Reshaping a minibinder against a flavodoxin-like protein

A tryptophan, one of a neighbouring pair in a surface loop, is the landmark of this site on a flavodoxin-like domain-containing protein from Lapidilactobacillus. Around it lie two tyrosines, serine-bearing loops and a short stretch of helix.

Target sequence: MSDVSESLIVYFSASGNTKSAAEKISRQTQAEVLAIQPATPYPEAYEDLATVGKKEIDEQILPDLAPLPMNLNAYQTIYLGFPIWWDQPPMLVARFLKEKGLVNKRVIVFATSYSSTIDNSLQVLKKWTENTAVEILGGFLANNEQEIQTGLASWTD

Starting binder, 64 residues: MDEETREILAALRAGMREADPETAAELRPVYDFIERTGRMPDPGDSLADYERVMEAVRRYRRRR

All structures and changes in binding here are computed, not measured. The binder meets the target with several helices and the loop between its second and third. Each candidate carries replacements in the binder and is compared with the incumbent, the best design so far.

The first candidate is Pro29→Tyr/Val30→Tyr/Pro43→Leu/Tyr50→Arg. Pro29 and Val30 meet the target's Tyr114, Pro43 rests against its Leu49, Ala50, Trp85 and Trp86, and Tyr50 against its Tyr46 and Ala50. The predicted effect on binding is strongly unfavorable. No reliable pose emerges, though a charged arginine plausibly suits that nonpolar patch poorly.

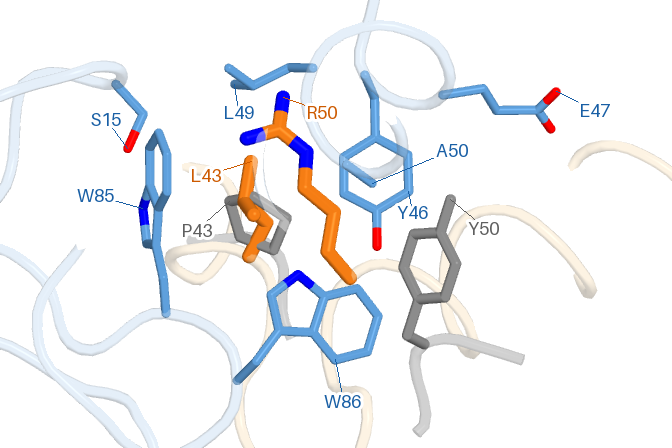
Pro43→Leu and Tyr50→Arg near the target's Tyr46, Trp85 and Trp86, with old side chains gray, new ones orange and target residues blue. Only one of the repeated predictions is pictured each time, with dashes for its possible hydrogen bonds; only those that persist from model to model count as bonds in the text.

In Pro29→Tyr/Arg39→Ser/Pro41→Ser/Pro43→Ser, Arg39 starts out hydrogen-bonded to the target's Asn17, while Pro41 touches its Tyr46 and Tyr114. The variant probably binds much worse. Its placement is uncertain, and losing two prolines may slacken the loop.

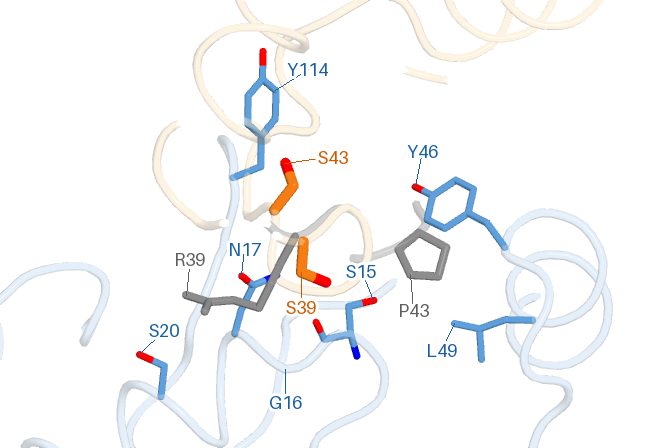
Pro43→Ser and Arg39→Ser, laid onto the incumbent's pose, near the target's Asn17, Tyr46 and Leu49.

Arg39→Glu/Pro43→Phe reverses the charge beside the target's Gly16 and Asn17 and enlarges the residue facing its tryptophans. The computed outcome is a large loss of binding. Without a trustworthy pose, the two effects cannot be separated.

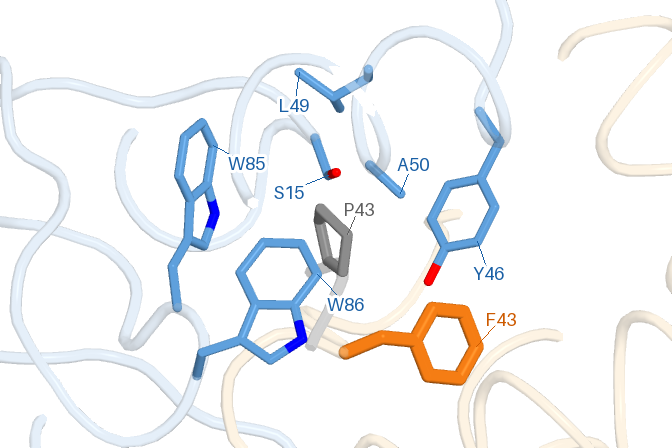
Pro43→Phe, laid onto the incumbent's pose, near the target's Trp85 and Trp86.

Next comes Phe33→Leu/Asp42→Leu/Pro43→Ile/Asp49→Trp. Phe33 lies against the target's Asn17 and Tyr114, Asp42 hydrogen-bonds to its Ser15, Asn17 and Trp85, and Asp49 has no lasting partner. The variant is predicted to bind far less avidly than the incumbent. It finds no settled position, perhaps because leucine cannot make the aspartate's hydrogen bonds.

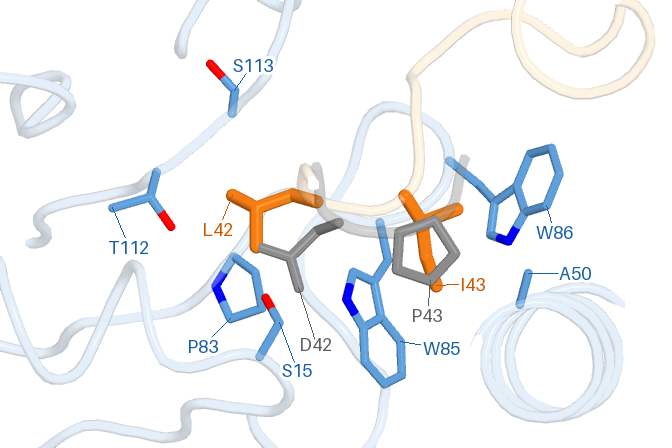
Asp42→Leu and Pro43→Ile near the target's Ser15, Pro83 and Trp85.

Pro29→Gly/Arg39→His alters a proline that grazes the target's Tyr114 and the arginine at its Asn17. The predicted effect is favorable, and this becomes the incumbent. His39 nestles against the target's Ser15, Gly16 and Asn17, hydrogen-bonding to the Ser15 backbone and to Ser20. A compact polar ring seems to suit this turn, although Gly29, still only grazing, may contribute.

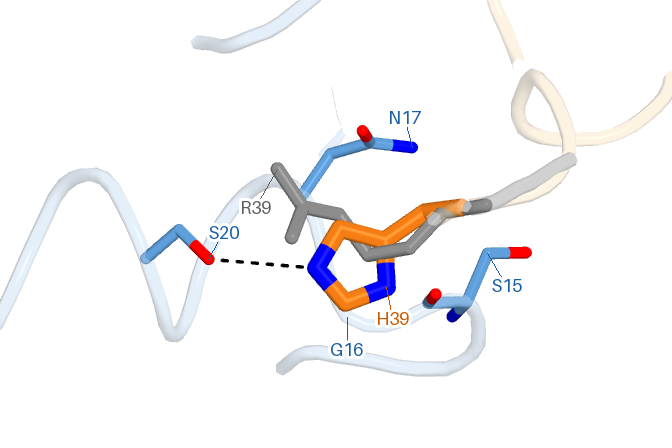
Arg39→His beside the target's Ser15, Gly16, Asn17 and Ser20.

Asp42→Leu/Gly44→Lys replaces the hydrogen-bonding aspartate and a glycine whose backbone pairs with that of the target's Trp86. The variant probably binds far worse. No dependable pose is found, and the missing carboxylate is again a suspect.

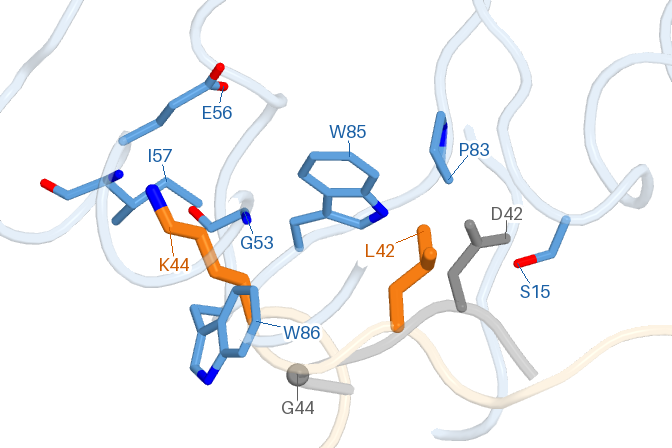
Asp42→Leu and Gly44→Lys, laid onto the incumbent's pose, near the target's Ser15, Trp85 and Trp86.

Phe33→Arg/Thr37→Ser/Pro43→Phe/Gly44→Leu changes two helix residues near the target's Asn17 and two loop residues at its Trp86. The modelled outcome is a steep loss of binding. Leu44 now occupies the target's tryptophan patch, Phe43 lies against its Tyr46 and Tyr114 instead, and Arg33 bonds to its Ser113 and Tyr114 backbone. The loop appears to have shifted, costing the binder's Asp42 its bonds to the target's Ser15 and Trp85.

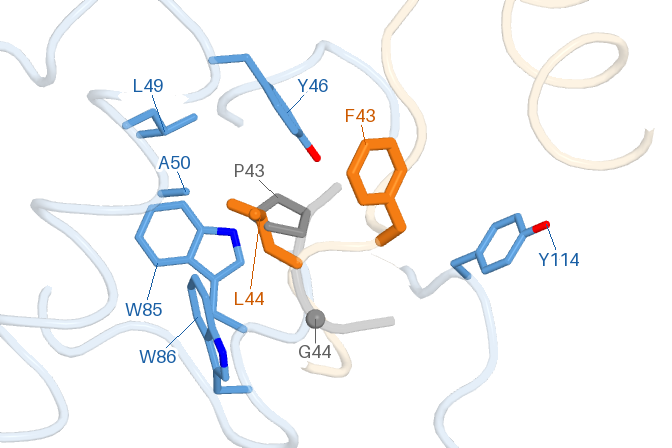
Pro43→Phe and Gly44→Leu, with the old binder laid onto the new pose, near the target's Tyr46, Trp86 and Tyr114.

Phe33→Tyr/Met40→Leu/Pro43→Phe/Tyr50→Phe involves the ring beside the target's Asn17 and three residues touching its Tyr46. The variant is predicted to bind more avidly than the incumbent and takes its place. Tyr33 adds a hydrogen bond to the target's Asn17, while Leu40 and Phe50 keep their predecessors' contacts. Phe43 covers the tryptophan patch and pairs backbones with the target's Trp86. Aromatic packing may help, but credit is shared, and the earlier Phe43 candidates suggest that its neighbours matter.

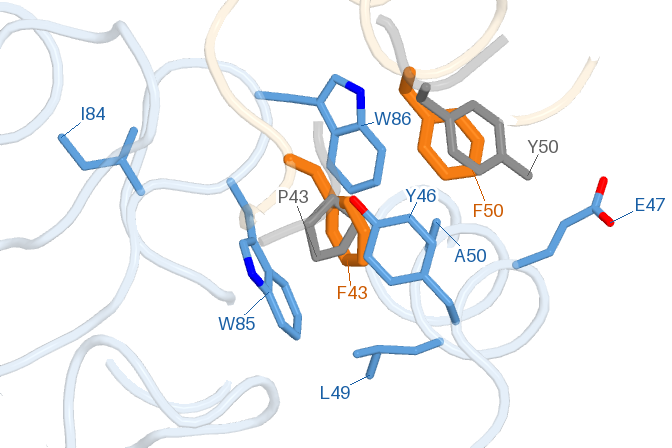
Pro43→Phe and Tyr50→Phe near the target's Tyr46, Ala50, Trp85 and Trp86.

Leu40→Ile/Phe43→Leu revisits two of those residues, both against the target's Tyr46. The predicted effect is unfavorable. Side-chain partners stay the same, but the binder's backbone bonds to the target's Trp86 disappear, as does its Ile8 contact with Tyr46. Leucine may fill the patch less fully, or branched isoleucine may strain the loop.

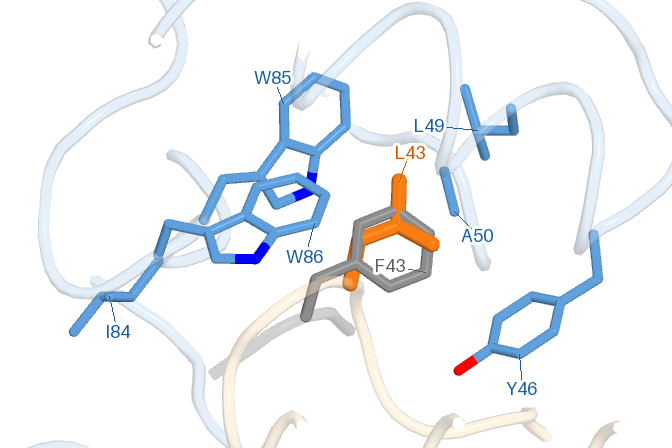
Phe43→Leu near the target's Tyr46, Trp85 and Trp86.

His39→Phe/Pro41→Ser/Phe43→His/Phe50→Trp alters the histidine bonded to the target's Ser20 and three residues around its Tyr46. The variant probably binds much worse. No convincing pose forms. Phenylalanine cannot reproduce the side-chain hydrogen bonds of His39, which is one possible cause among several.

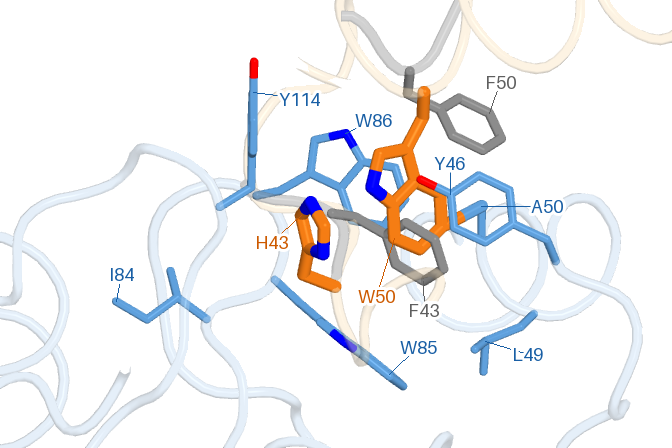
Phe43→His and Phe50→Trp near the target's Tyr46, Trp85 and Trp86.

Gly44→Ile/Asp49→Ala replaces the glycine paired with the target's Trp86 and an aspartate skimming its Tyr114 and Ser115. The computed outcome is a gain in binding, and both replacements are carried forward. Backbone bonds to Trp86 go, but Ile44 leans on the target's Tyr114, and Ala49 makes no regular contact. The binder's Asp45 gains a bond to the target's Ser116 and no longer crowds its Asp87. Added packing and reduced repulsion could both help.

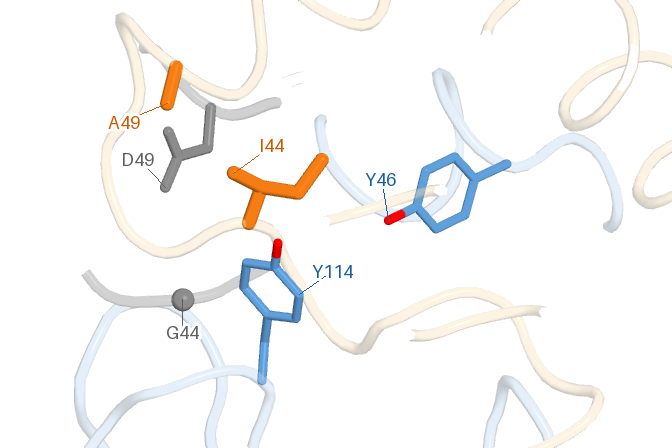
Gly44→Ile and Asp49→Ala, with the old binder laid onto the new pose, near the target's Tyr46 and Tyr114.

Asp42→Glu/Phe50→Gly/Met54→Gln/Arg58→Phe lengthens the aspartate at the target's Ser15 and changes three helix residues facing its Glu47, including the salt-bridging arginine. The variant is expected to bind far less avidly than the incumbent. No pose is well supported, plausibly because packing and charge pairing go together.

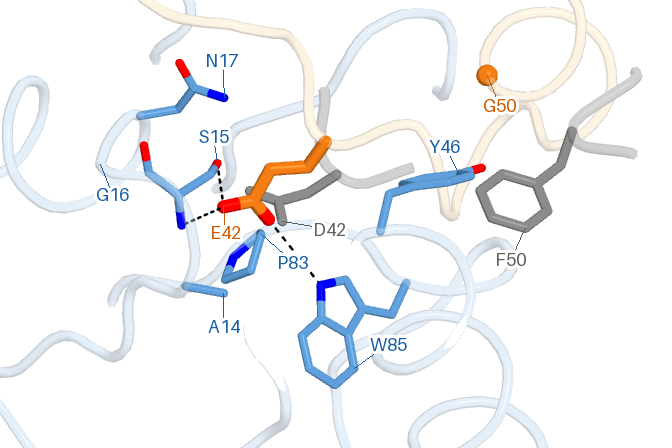
Asp42→Glu and Phe50→Gly near the target's Ser15, Asn17 and Tyr46.

In Pro41→Val/Glu51→Pro, the old proline links the target's Tyr46 and Tyr114, and the glutamate sits near the like charge of its Glu47. The predicted effect is heavily unfavorable. Val41 makes only glancing contacts, and the binder's Phe43 and Ile44 leave the target's Trp86 and Tyr114, respectively. Losing a loop proline while putting one into a helix may distort the binder, outweighing any relief from repulsion.

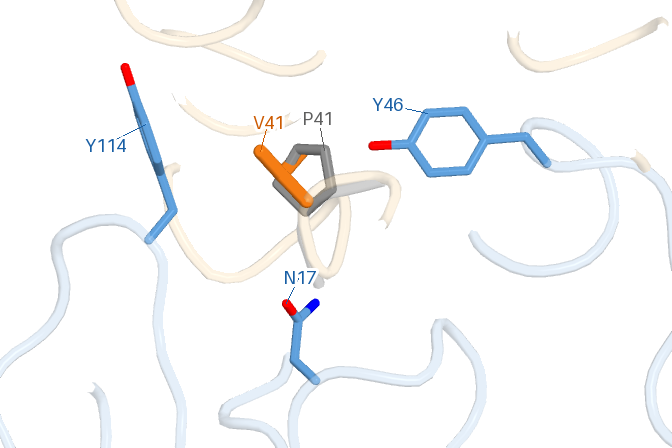
Pro41→Val near the target's Asn17, Tyr46 and Tyr114.

Phe43→Ile/Asp45→Phe changes the ring on the tryptophan patch and the aspartate bonded to the target's Ser115 and Ser116. The variant probably binds far worse. Ile43 keeps the patch but loses the target's Tyr46, and Phe45 merely brushes the serines. Their hydroxyls likely need a polar partner.

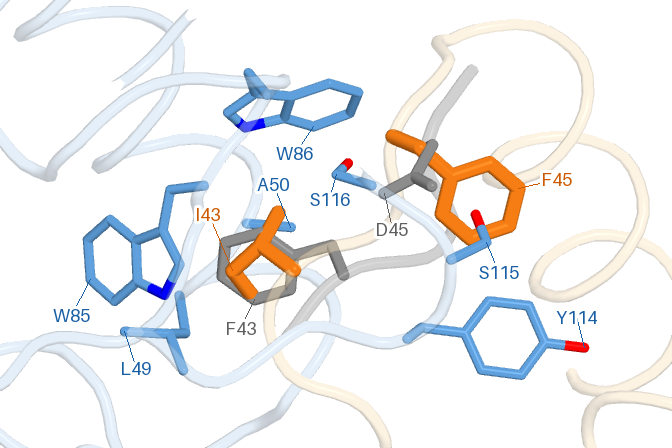
Phe43→Ile and Asp45→Phe near the target's Trp85, Trp86, Ser115 and Ser116.

Leu40→Ile/Asp42→Ala alters the leucine on the target's Tyr46 and the aspartate bonded to its Ser15 and Asn17. The modelled outcome is a large loss of binding, with no credible pose. An earlier Ile40 candidate kept its pose, so losing Asp42 is the likelier cause.

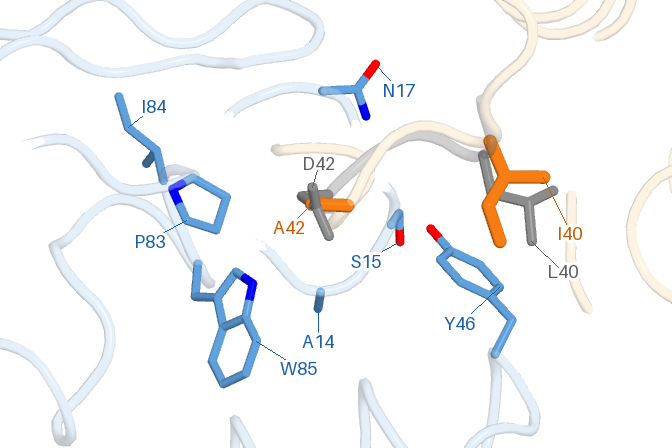
Asp42→Ala and Leu40→Ile near the target's Ser15, Asn17 and Tyr46.

Val30→Ile/Phe43→Asn/Asp45→Pro/Phe50→Leu changes the valine at the target's Tyr114, the aspartate at its serines and both rings on its Tyr46. The variant is predicted to bind far less avidly than the incumbent. Its position is unresolved, perhaps because aromatic packing and hydrogen bonds are removed at once.

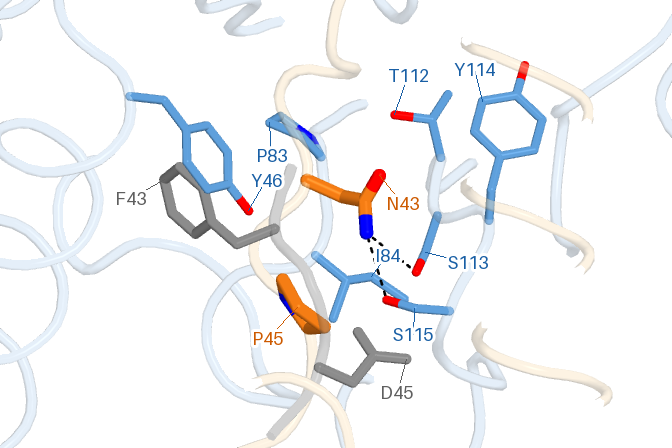
Phe43→Asn and Asp45→Pro near the target's Tyr46, Tyr114 and Ser115.

The best design overall carries Pro29→Gly/Phe33→Tyr/Arg39→His/Met40→Leu/Pro43→Phe/Gly44→Ile/Asp49→Ala/Tyr50→Phe. It is predicted to bind far better than the starting binder, with a confidently modelled interface.

Final sequence: MDEETREILAALRAGMREADPETAAELRGVYDYIERTGHLPDFIDSLAAFERVMEAVRRYRRRR

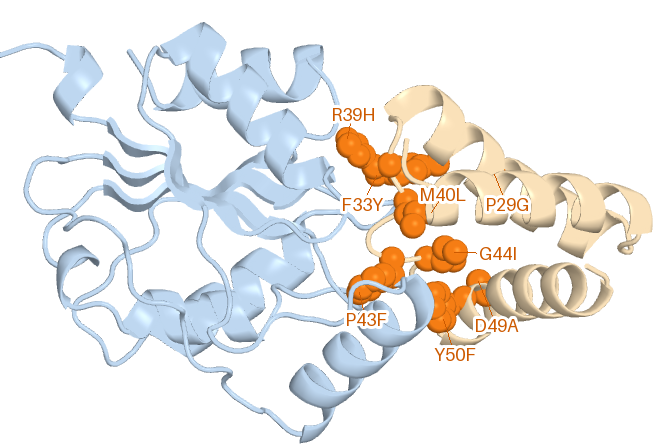
The whole final complex, target pale blue and binder pale orange, with side chains that differ from the start as orange spheres.

The predictions favor a binder loop that matches polar and nonpolar patches in turn. For the target's Ser15 to Ser20 stretch, they favor hydrogen-bonding side chains: Tyr33, His39 and especially Asp42, since every candidate replacing it loses a reliable pose. The binder's Asp45 similarly serves the target's Ser115 and Ser116. For the target's Tyr46 and tryptophans, they favor the binder's hydrophobic Leu40, Phe43 and Phe50, with Pro41 and Ile44 against the target's Tyr114 and Arg58 opposite its Glu47.

They disfavor removing either loop aspartate, exchanging Pro41, putting proline in the third helix, or placing small or polar side chains at binder positions 43 and 50. Because replacements always came in groups, these preferences remain inferences about combinations.